# Minibinder replacements against Nonomuraea profilin

The target was profilin from Nonomuraea.

Target sequence: MDVLQHCVDYDVIGSGKFSSAAVIGLDGELLAASEGYAPSPQERHAIVDGFEDLSRVEAAGLKLCGQKFFFISFTGRSLYLKRGPDGAIVVKIKRSIIVAQYVAPIQAPEAGPILESIADELISAGY

Starting binder sequence: SFEELQSATMNYLLDEQKEVQKKYNAVSKELQAAKKAEDKDEEKIKALQKELQKYEKEVKAIRKARFKLLKADLEYQEKNQ

All structures and binding outcomes here were computed, and none was measured experimentally.

## Trial 1: Leu14Phe

Swapping in Leu14Phe was predicted to leave the binder far weaker than the starting design, the first incumbent. Leu14, on the binder's first helix, had rested against the target's His6 and Tyr10. With phenylalanine the complex could not be modelled reliably, perhaps because the rigid ring did not fit there.

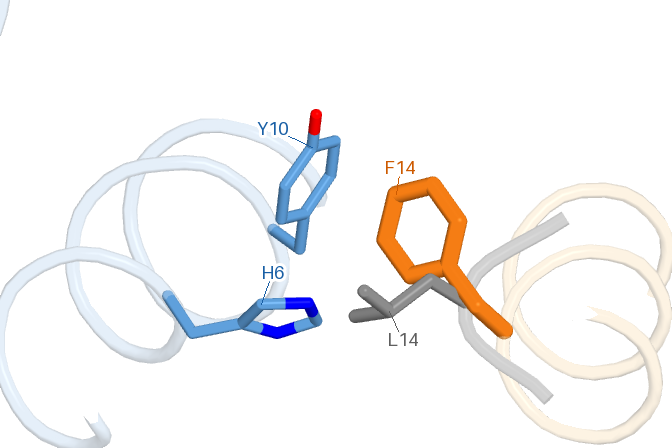
Leu14Phe beside target His6 and Tyr10, with the old side chain gray, the new one orange and target residues blue. Throughout, dashed lines are the polar contacts of just the one model drawn; the discussion ignores those that don't recur across predictions.

## Trial 2: Leu14His/Lys60Asn

The binder bearing Leu14His/Lys60Asn was predicted to stick far worse than the incumbent, and no dependable binding mode emerged. Lys60, on the second helix, had made no lasting contact, so suspicion fell on the polar ring replacing leucine against target His6 and Tyr10, though the pair was not separated.

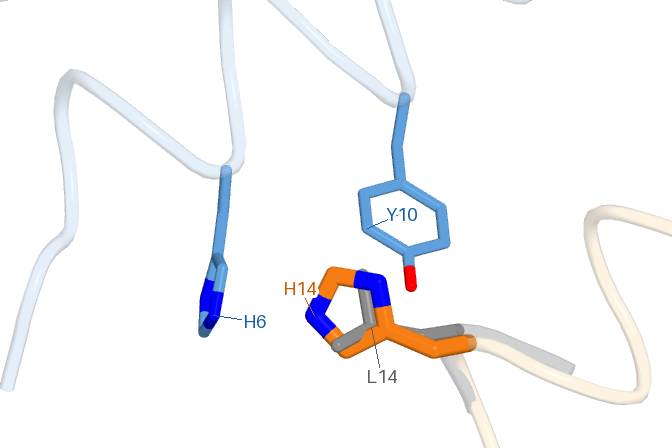
Leu14His near target His6 and Tyr10, with the variant laid onto the earlier design's pose.

## Trial 3: Lys64Ser/Phe67Tyr

Versus the incumbent, Lys64Ser/Phe67Tyr was probably the stronger binder, and it was carried forward. Phe67, on the second helix, had lain against target Glu121 and Leu122. Tyrosine kept the Glu121 contact and added a hydrogen bond to target Asp11, while position 64 only grazed Glu121 before and after.

The binder also shifted, bringing its Met10 against target His6 and its Arg63 to target Ser117 and Ile118. The new hydroxyl was an attractive explanation, but neither replacement was tested alone.

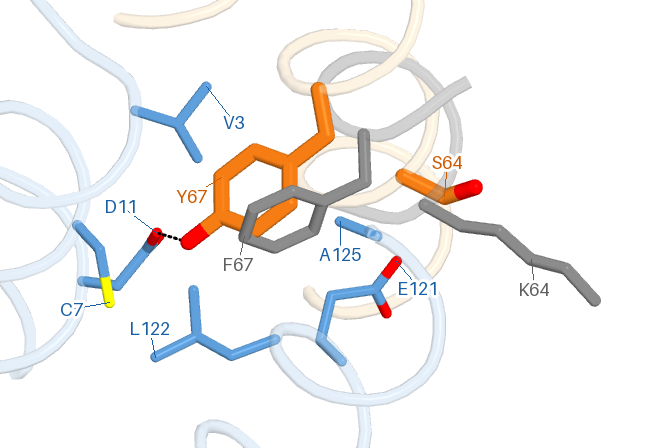
Lys64Ser/Phe67Tyr with target residues including Asp11, Glu121 and Leu122.

## Trial 4: Arg66His

For predicted binding, Arg66His was very harmful. Arg66, on the second helix, had formed a salt bridge with target Asp11 and a hydrogen bond to target His6. The variant had no convincing docked arrangement, and histidine, shorter and mostly neutral, was presumably a poor partner for the carboxylate.

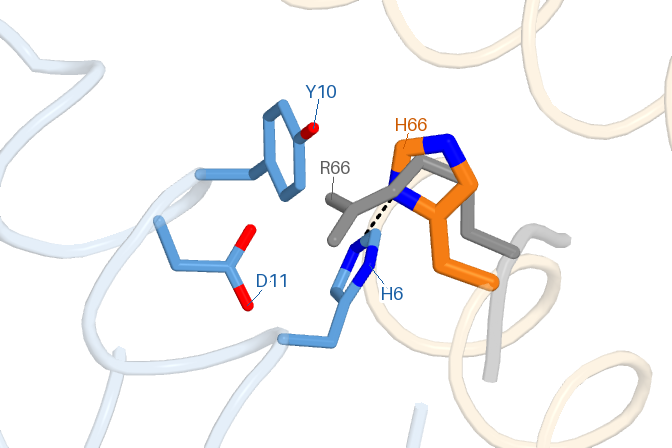
Arg66His with target His6, Tyr10 and Asp11.

## Trial 5: Leu14Phe

The Leu14Phe variant of the new incumbent showed sharply reduced binding in the prediction. Leucine had been leaning on target Tyr10, and phenylalanine again left the binder's placement uncertain. The shifted interface seemed no more hospitable to the ring.

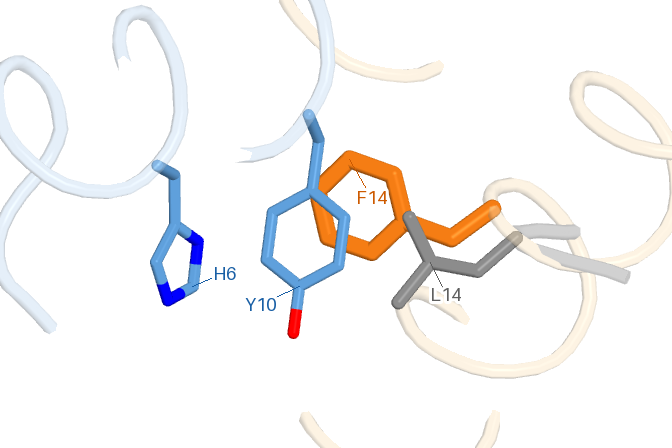
Leu14Phe next to target His6 and Tyr10.

## Trial 6: Arg66Lys

Swapping in Arg66Lys gave a weaker predicted binder. Lysine retained the salt bridge to target Asp11 and the hydrogen bond to target His6, and the binder's Arg63 and Tyr67 even gained contacts. The contacts thus did not explain the loss, although arginine's broad guanidinium may have offered better geometry than a single amine.

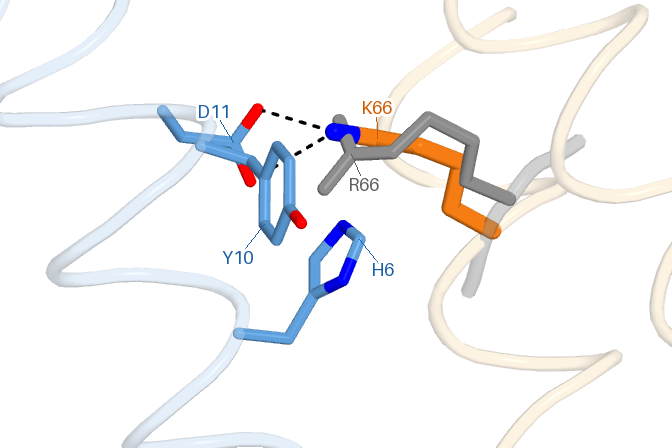
Arg66Lys with target His6, Tyr10 and Asp11.

## Trial 7: Ser28Ala

The binder bearing Ser28Ala was expected to stick about as well as the incumbent, which stayed. Ser28, on the first helix, had only brushed target Glu110, and alanine made no persistent contact. The hydroxyl apparently contributed little in this design.

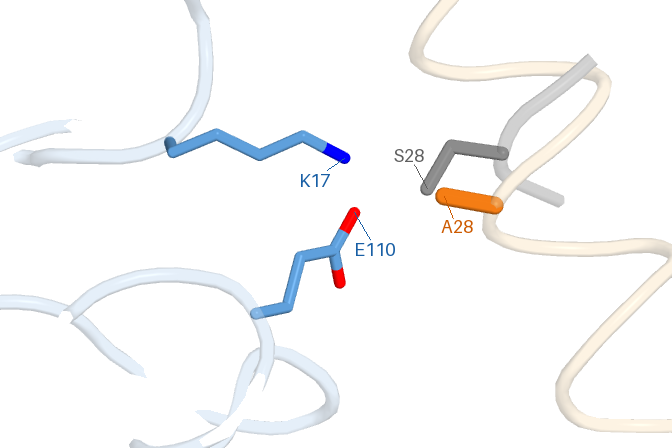
Ser28Ala with target Lys17 and Glu110.

## Trial 8: Lys79Ala

Versus the incumbent, Lys79Ala was probably the stronger binder, and it took over. Neither residue at this position, near the end of the second helix, engaged the target. The binder's Arg63 gained packing against target Ser117, but that hardly explained the improvement, which was presumably indirect.

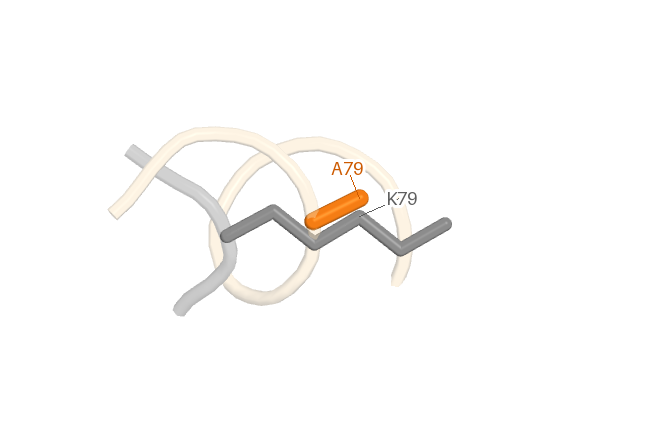
Lys79Ala, with no target residue close enough to be drawn.

## Trial 9: Leu14Val

For predicted binding, Leu14Val was essentially inconsequential, and leucine was retained. Valine still lay against target Tyr10, suggesting that a smaller branched hydrocarbon sufficed. Nearby contacts were traded: the binder's Gln17 gained a hydrogen bond to target Asp11, while its Asn25 lost one to target Lys17.

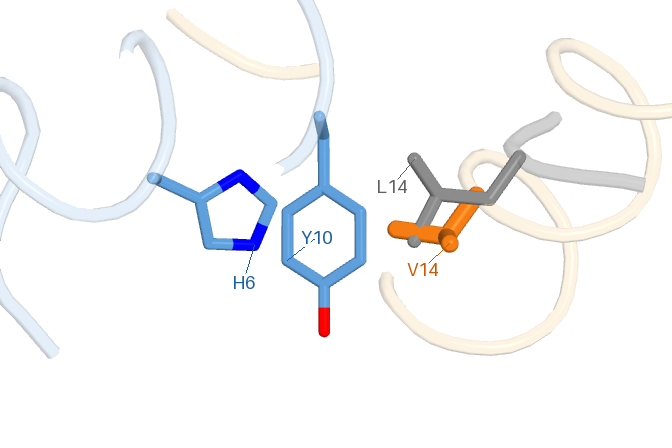
Leu14Val beside target His6 and Tyr10.

## Trial 10: Arg66Ile

The Arg66Ile variant showed greatly reduced binding in the model. Isoleucine touched target His6 but could supply neither the hydrogen bond to it nor the salt bridge to target Asp11. The binder's Arg63 paired with Asp11 instead, without rescuing the design. Together, the replacements at 66 suggested a need for positive charge, best delivered by arginine.

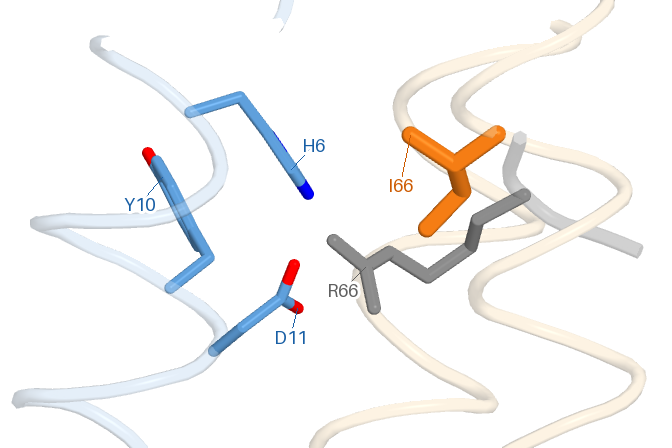
Arg66Ile with target His6, Tyr10 and Asp11.

## Trial 11: Leu70Val/Leu74Asn

Swapping in Leu70Val/Leu74Asn made a stronger predicted binder, which became the incumbent. On the second helix, Leu70 had contacted target Met1 and His6, whereas valine settled against Val3 and Ala125. Position 74 stayed peripheral, moving from the target's Met1 and Val3 toward its Ala125 and Tyr127.

The binder's Leu14 regained target His6 and its Gln17 bonded to target Asp11, though its Arg66 lost the His6 hydrogen bond. A compact side chain at 70 may have let the helices seat better, but the credit belonged to the pair.

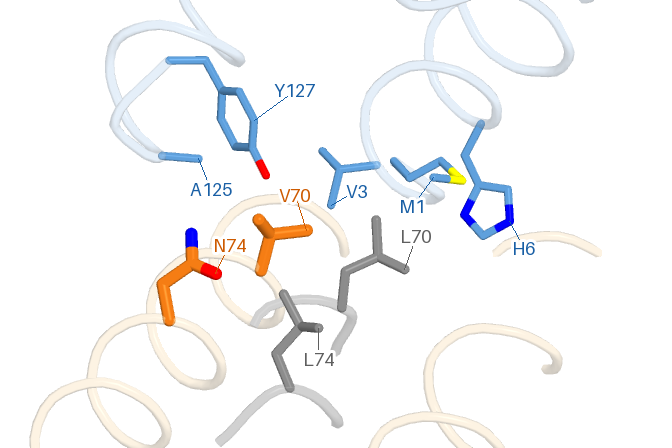
Leu70Val/Leu74Asn with target Met1, Val3, His6, Ala125 and Tyr127.

## Trial 12: Glu19Gly

The binder bearing Glu19Gly was predicted to stick about as well as the incumbent and was not adopted. Neither residue at this first-helix position held a contact with the target. Glycine generally destabilizes helices, but no cost was apparent here.

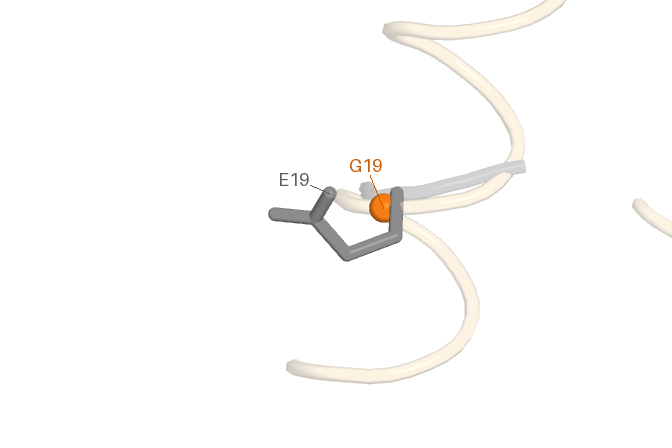
Glu19Gly, with no target residue near enough to appear.

## Trial 13: Leu14Ala

Versus the incumbent, Leu14Ala was probably the weaker binder. Leucine had touched both His6 and Tyr10 of the target, while alanine reached only Tyr10. Since valine had been tolerated earlier with Tyr10 alone, a methyl group likely just buried too little surface.

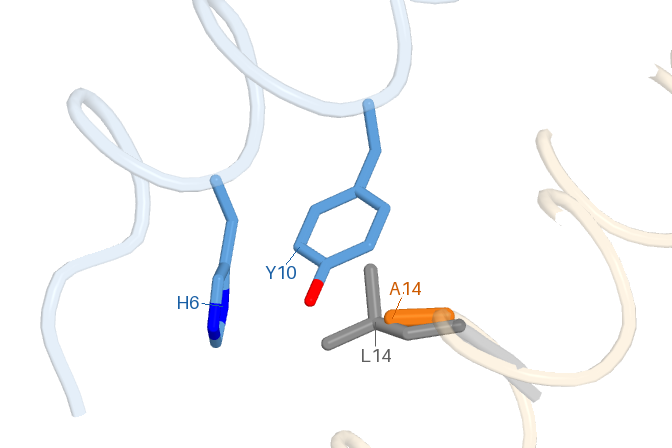
Leu14Ala beside target His6 and Tyr10.

## Trial 14: Arg63Met

For predicted binding, Arg63Met made little difference, and arginine stayed. On the second helix, Arg63 had lain against target Asp11, with a hydrogen bond to Ser117 and a salt bridge to Glu121. Methionine gave up both polar links but packed against the target's Asp11, Ile118 and Glu121. A long, flexible chain seemed to matter more here than charge.

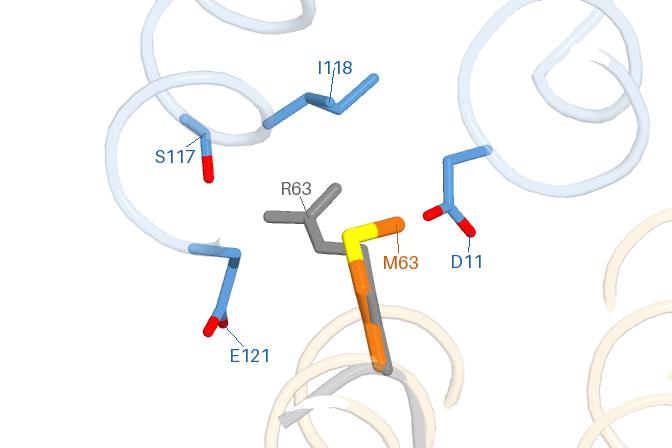
Arg63Met among target Asp11, Ser117, Ile118 and Glu121.

## Trial 15: Leu14Asp/Asn74Arg

The Leu14Asp/Asn74Arg variant showed reduced predicted binding. Asp14 hydrogen-bonded to target His6 and still touched Tyr10, but put a charge where leucine had offered hydrocarbon. Arg74 went beyond asparagine's glancing contacts, bonding to the backbone of target Ala125 and resting on Tyr127, but approached the like charge of target Arg95. Either liability could have outweighed the new bonds.

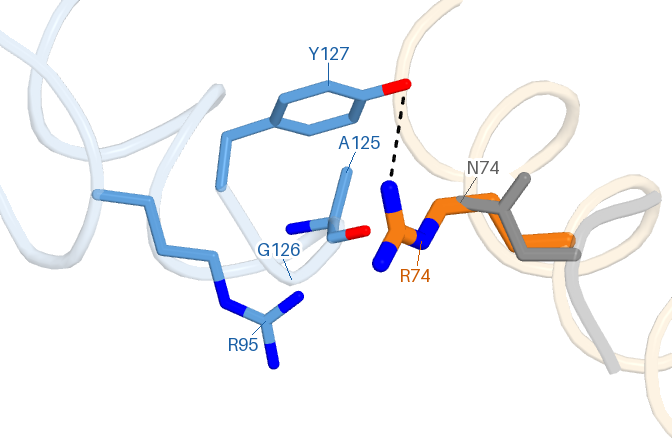
Asn74Arg with target Arg95, Ala125, Gly126 and Tyr127.

## Trial 16: Met10Gln

Swapping in Met10Gln left an about equally good predicted binder, so the incumbent stood. By then Met10, on the first helix, only skimmed target His6, and glutamine made no regular contact. There had apparently been little to lose.

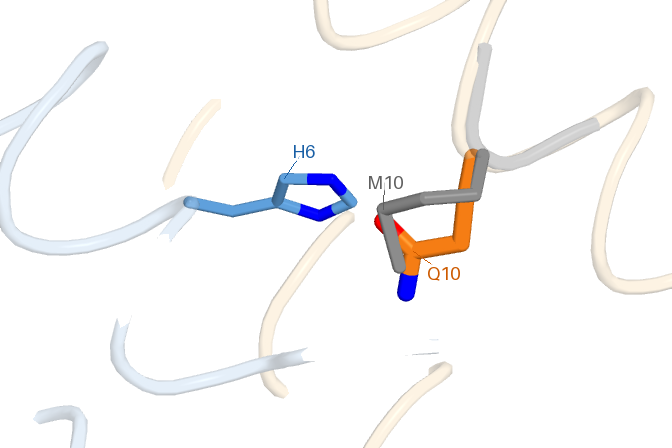
Met10Gln near target His6.

## Trial 17: Leu14Phe/Lys60Gln

The binder bearing Leu14Phe/Lys60Gln was predicted to stick worse than the incumbent. This time phenylalanine did sit against target His6 and Tyr10, as leucine had, but the binder's Gln21 lost its packing on target Gly14. Position 60 remained marginal to target Glu121. Given the earlier phenylalanine results, the ring was the likelier cause, though it was not isolated here.

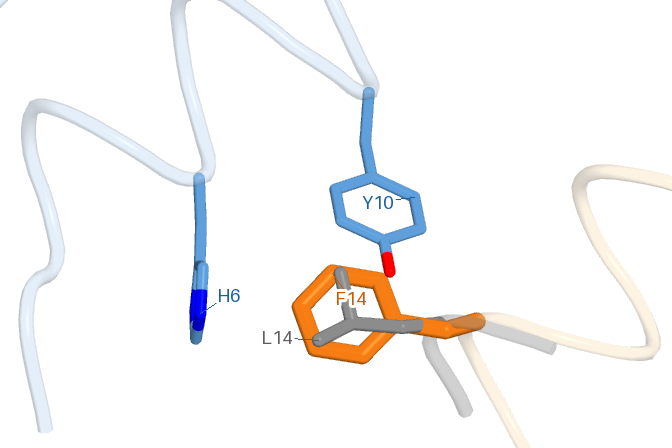
Leu14Phe against target His6 and Tyr10.

## Trial 18: Gln21Asn

Versus the incumbent, Gln21Asn was probably the stronger binder, and it was kept. Gln21, on the first helix, had touched target Gly14 and Ser15 and bonded to the Ser15 backbone. Asparagine stayed on Gly14 but bonded to the backbone of target Tyr10 instead.

The binder's Lys18 and Tyr24 gained packing on target Tyr10 and Lys17, respectively, and its Asn25 bonded to the target Gly14 backbone. Glycine leaves the main chain exposed, and the shorter amide plausibly allowed a closer approach to it.

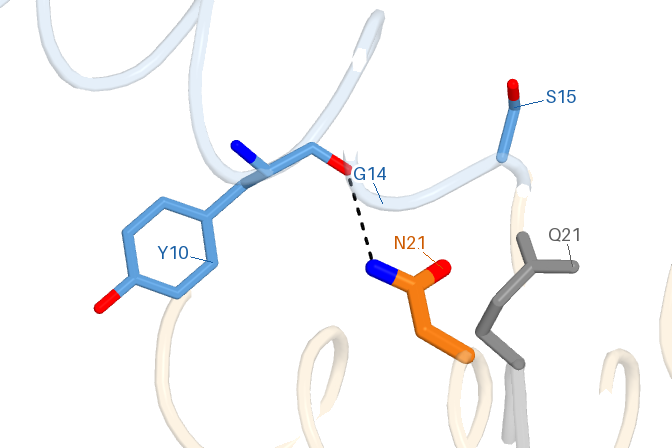
Gln21Asn with target Tyr10, Gly14 and Ser15.

## Trial 19: Arg63Tyr/Tyr67Ala

For predicted binding, Arg63Tyr/Tyr67Ala was severely harmful, leaving no trustworthy model of the complex. Arg63 had engaged target Asp11, Ser117, Ile118 and Glu121, while Tyr67 had bonded to Asp11 and covered Glu121, Leu122 and Ala125. A rigid ring at 63, the loss of one at 67, or both could have undone this patch.

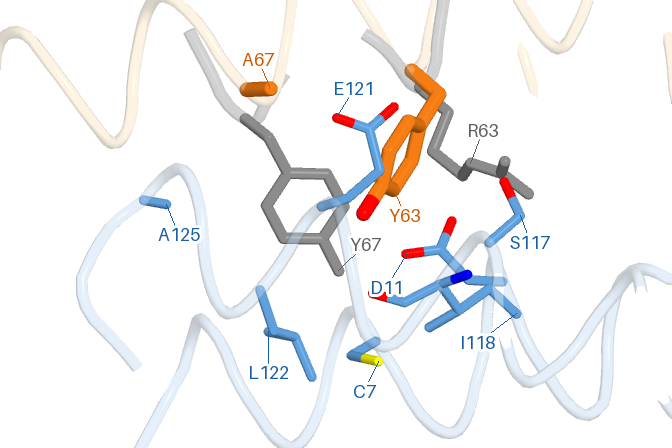
Arg63Tyr/Tyr67Ala laid onto the earlier design's pose, with target residues including Asp11, Ser117, Glu121 and Leu122.

## What the target wants from a binder

The best design carried Gln21Asn/Lys64Ser/Phe67Tyr/Leu70Val/Leu74Asn/Lys79Ala. It had a confidently modelled interface and was predicted to bind far better than the start.

Final binder sequence: SFEELQSATMNYLLDEQKEVNKKYNAVSKELQAAKKAEDKDEEKIKALQKELQKYEKEVKAIRSARYKLVKADNEYQEANQ

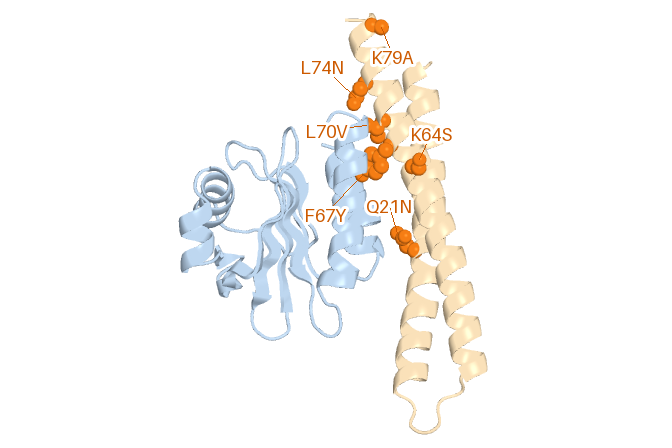
The whole final complex, with the target pale blue, the binder pale orange and side chains that differ from the start as orange spheres.

The predictions favored surrounding target Asp11 with polar partners: the binder's Arg66 for a salt bridge, and its Gln17 and Tyr67 for hydrogen bonds. On the first helix, they favored leucine or valine at 14 against target Tyr10, and a short amide at 21 beside target Gly14.

On the second helix, the preferred designs had a long, flexible arginine or methionine at 63 and tyrosine at 67 along the target's Ser117 to Ala125 helix. Val70 sat against target Val3 and Ala125, and neutral Asn74 bonded to the Ala125 backbone, although the residues at 67, 70 and 74 all arrived in paired replacements. Binder positions 10, 19 and 28 tolerated the changes tried, and alanine was favored at 79 for unclear reasons.

The predictions argued against phenylalanine or alanine at binder position 14, and against histidine, isoleucine or even lysine at 66. Less certainly, since the evidence came from pairs, they disfavored histidine or aspartate at 14, a positive charge at 74 near target Arg95, and moving the aromatic ring from 67 to 63.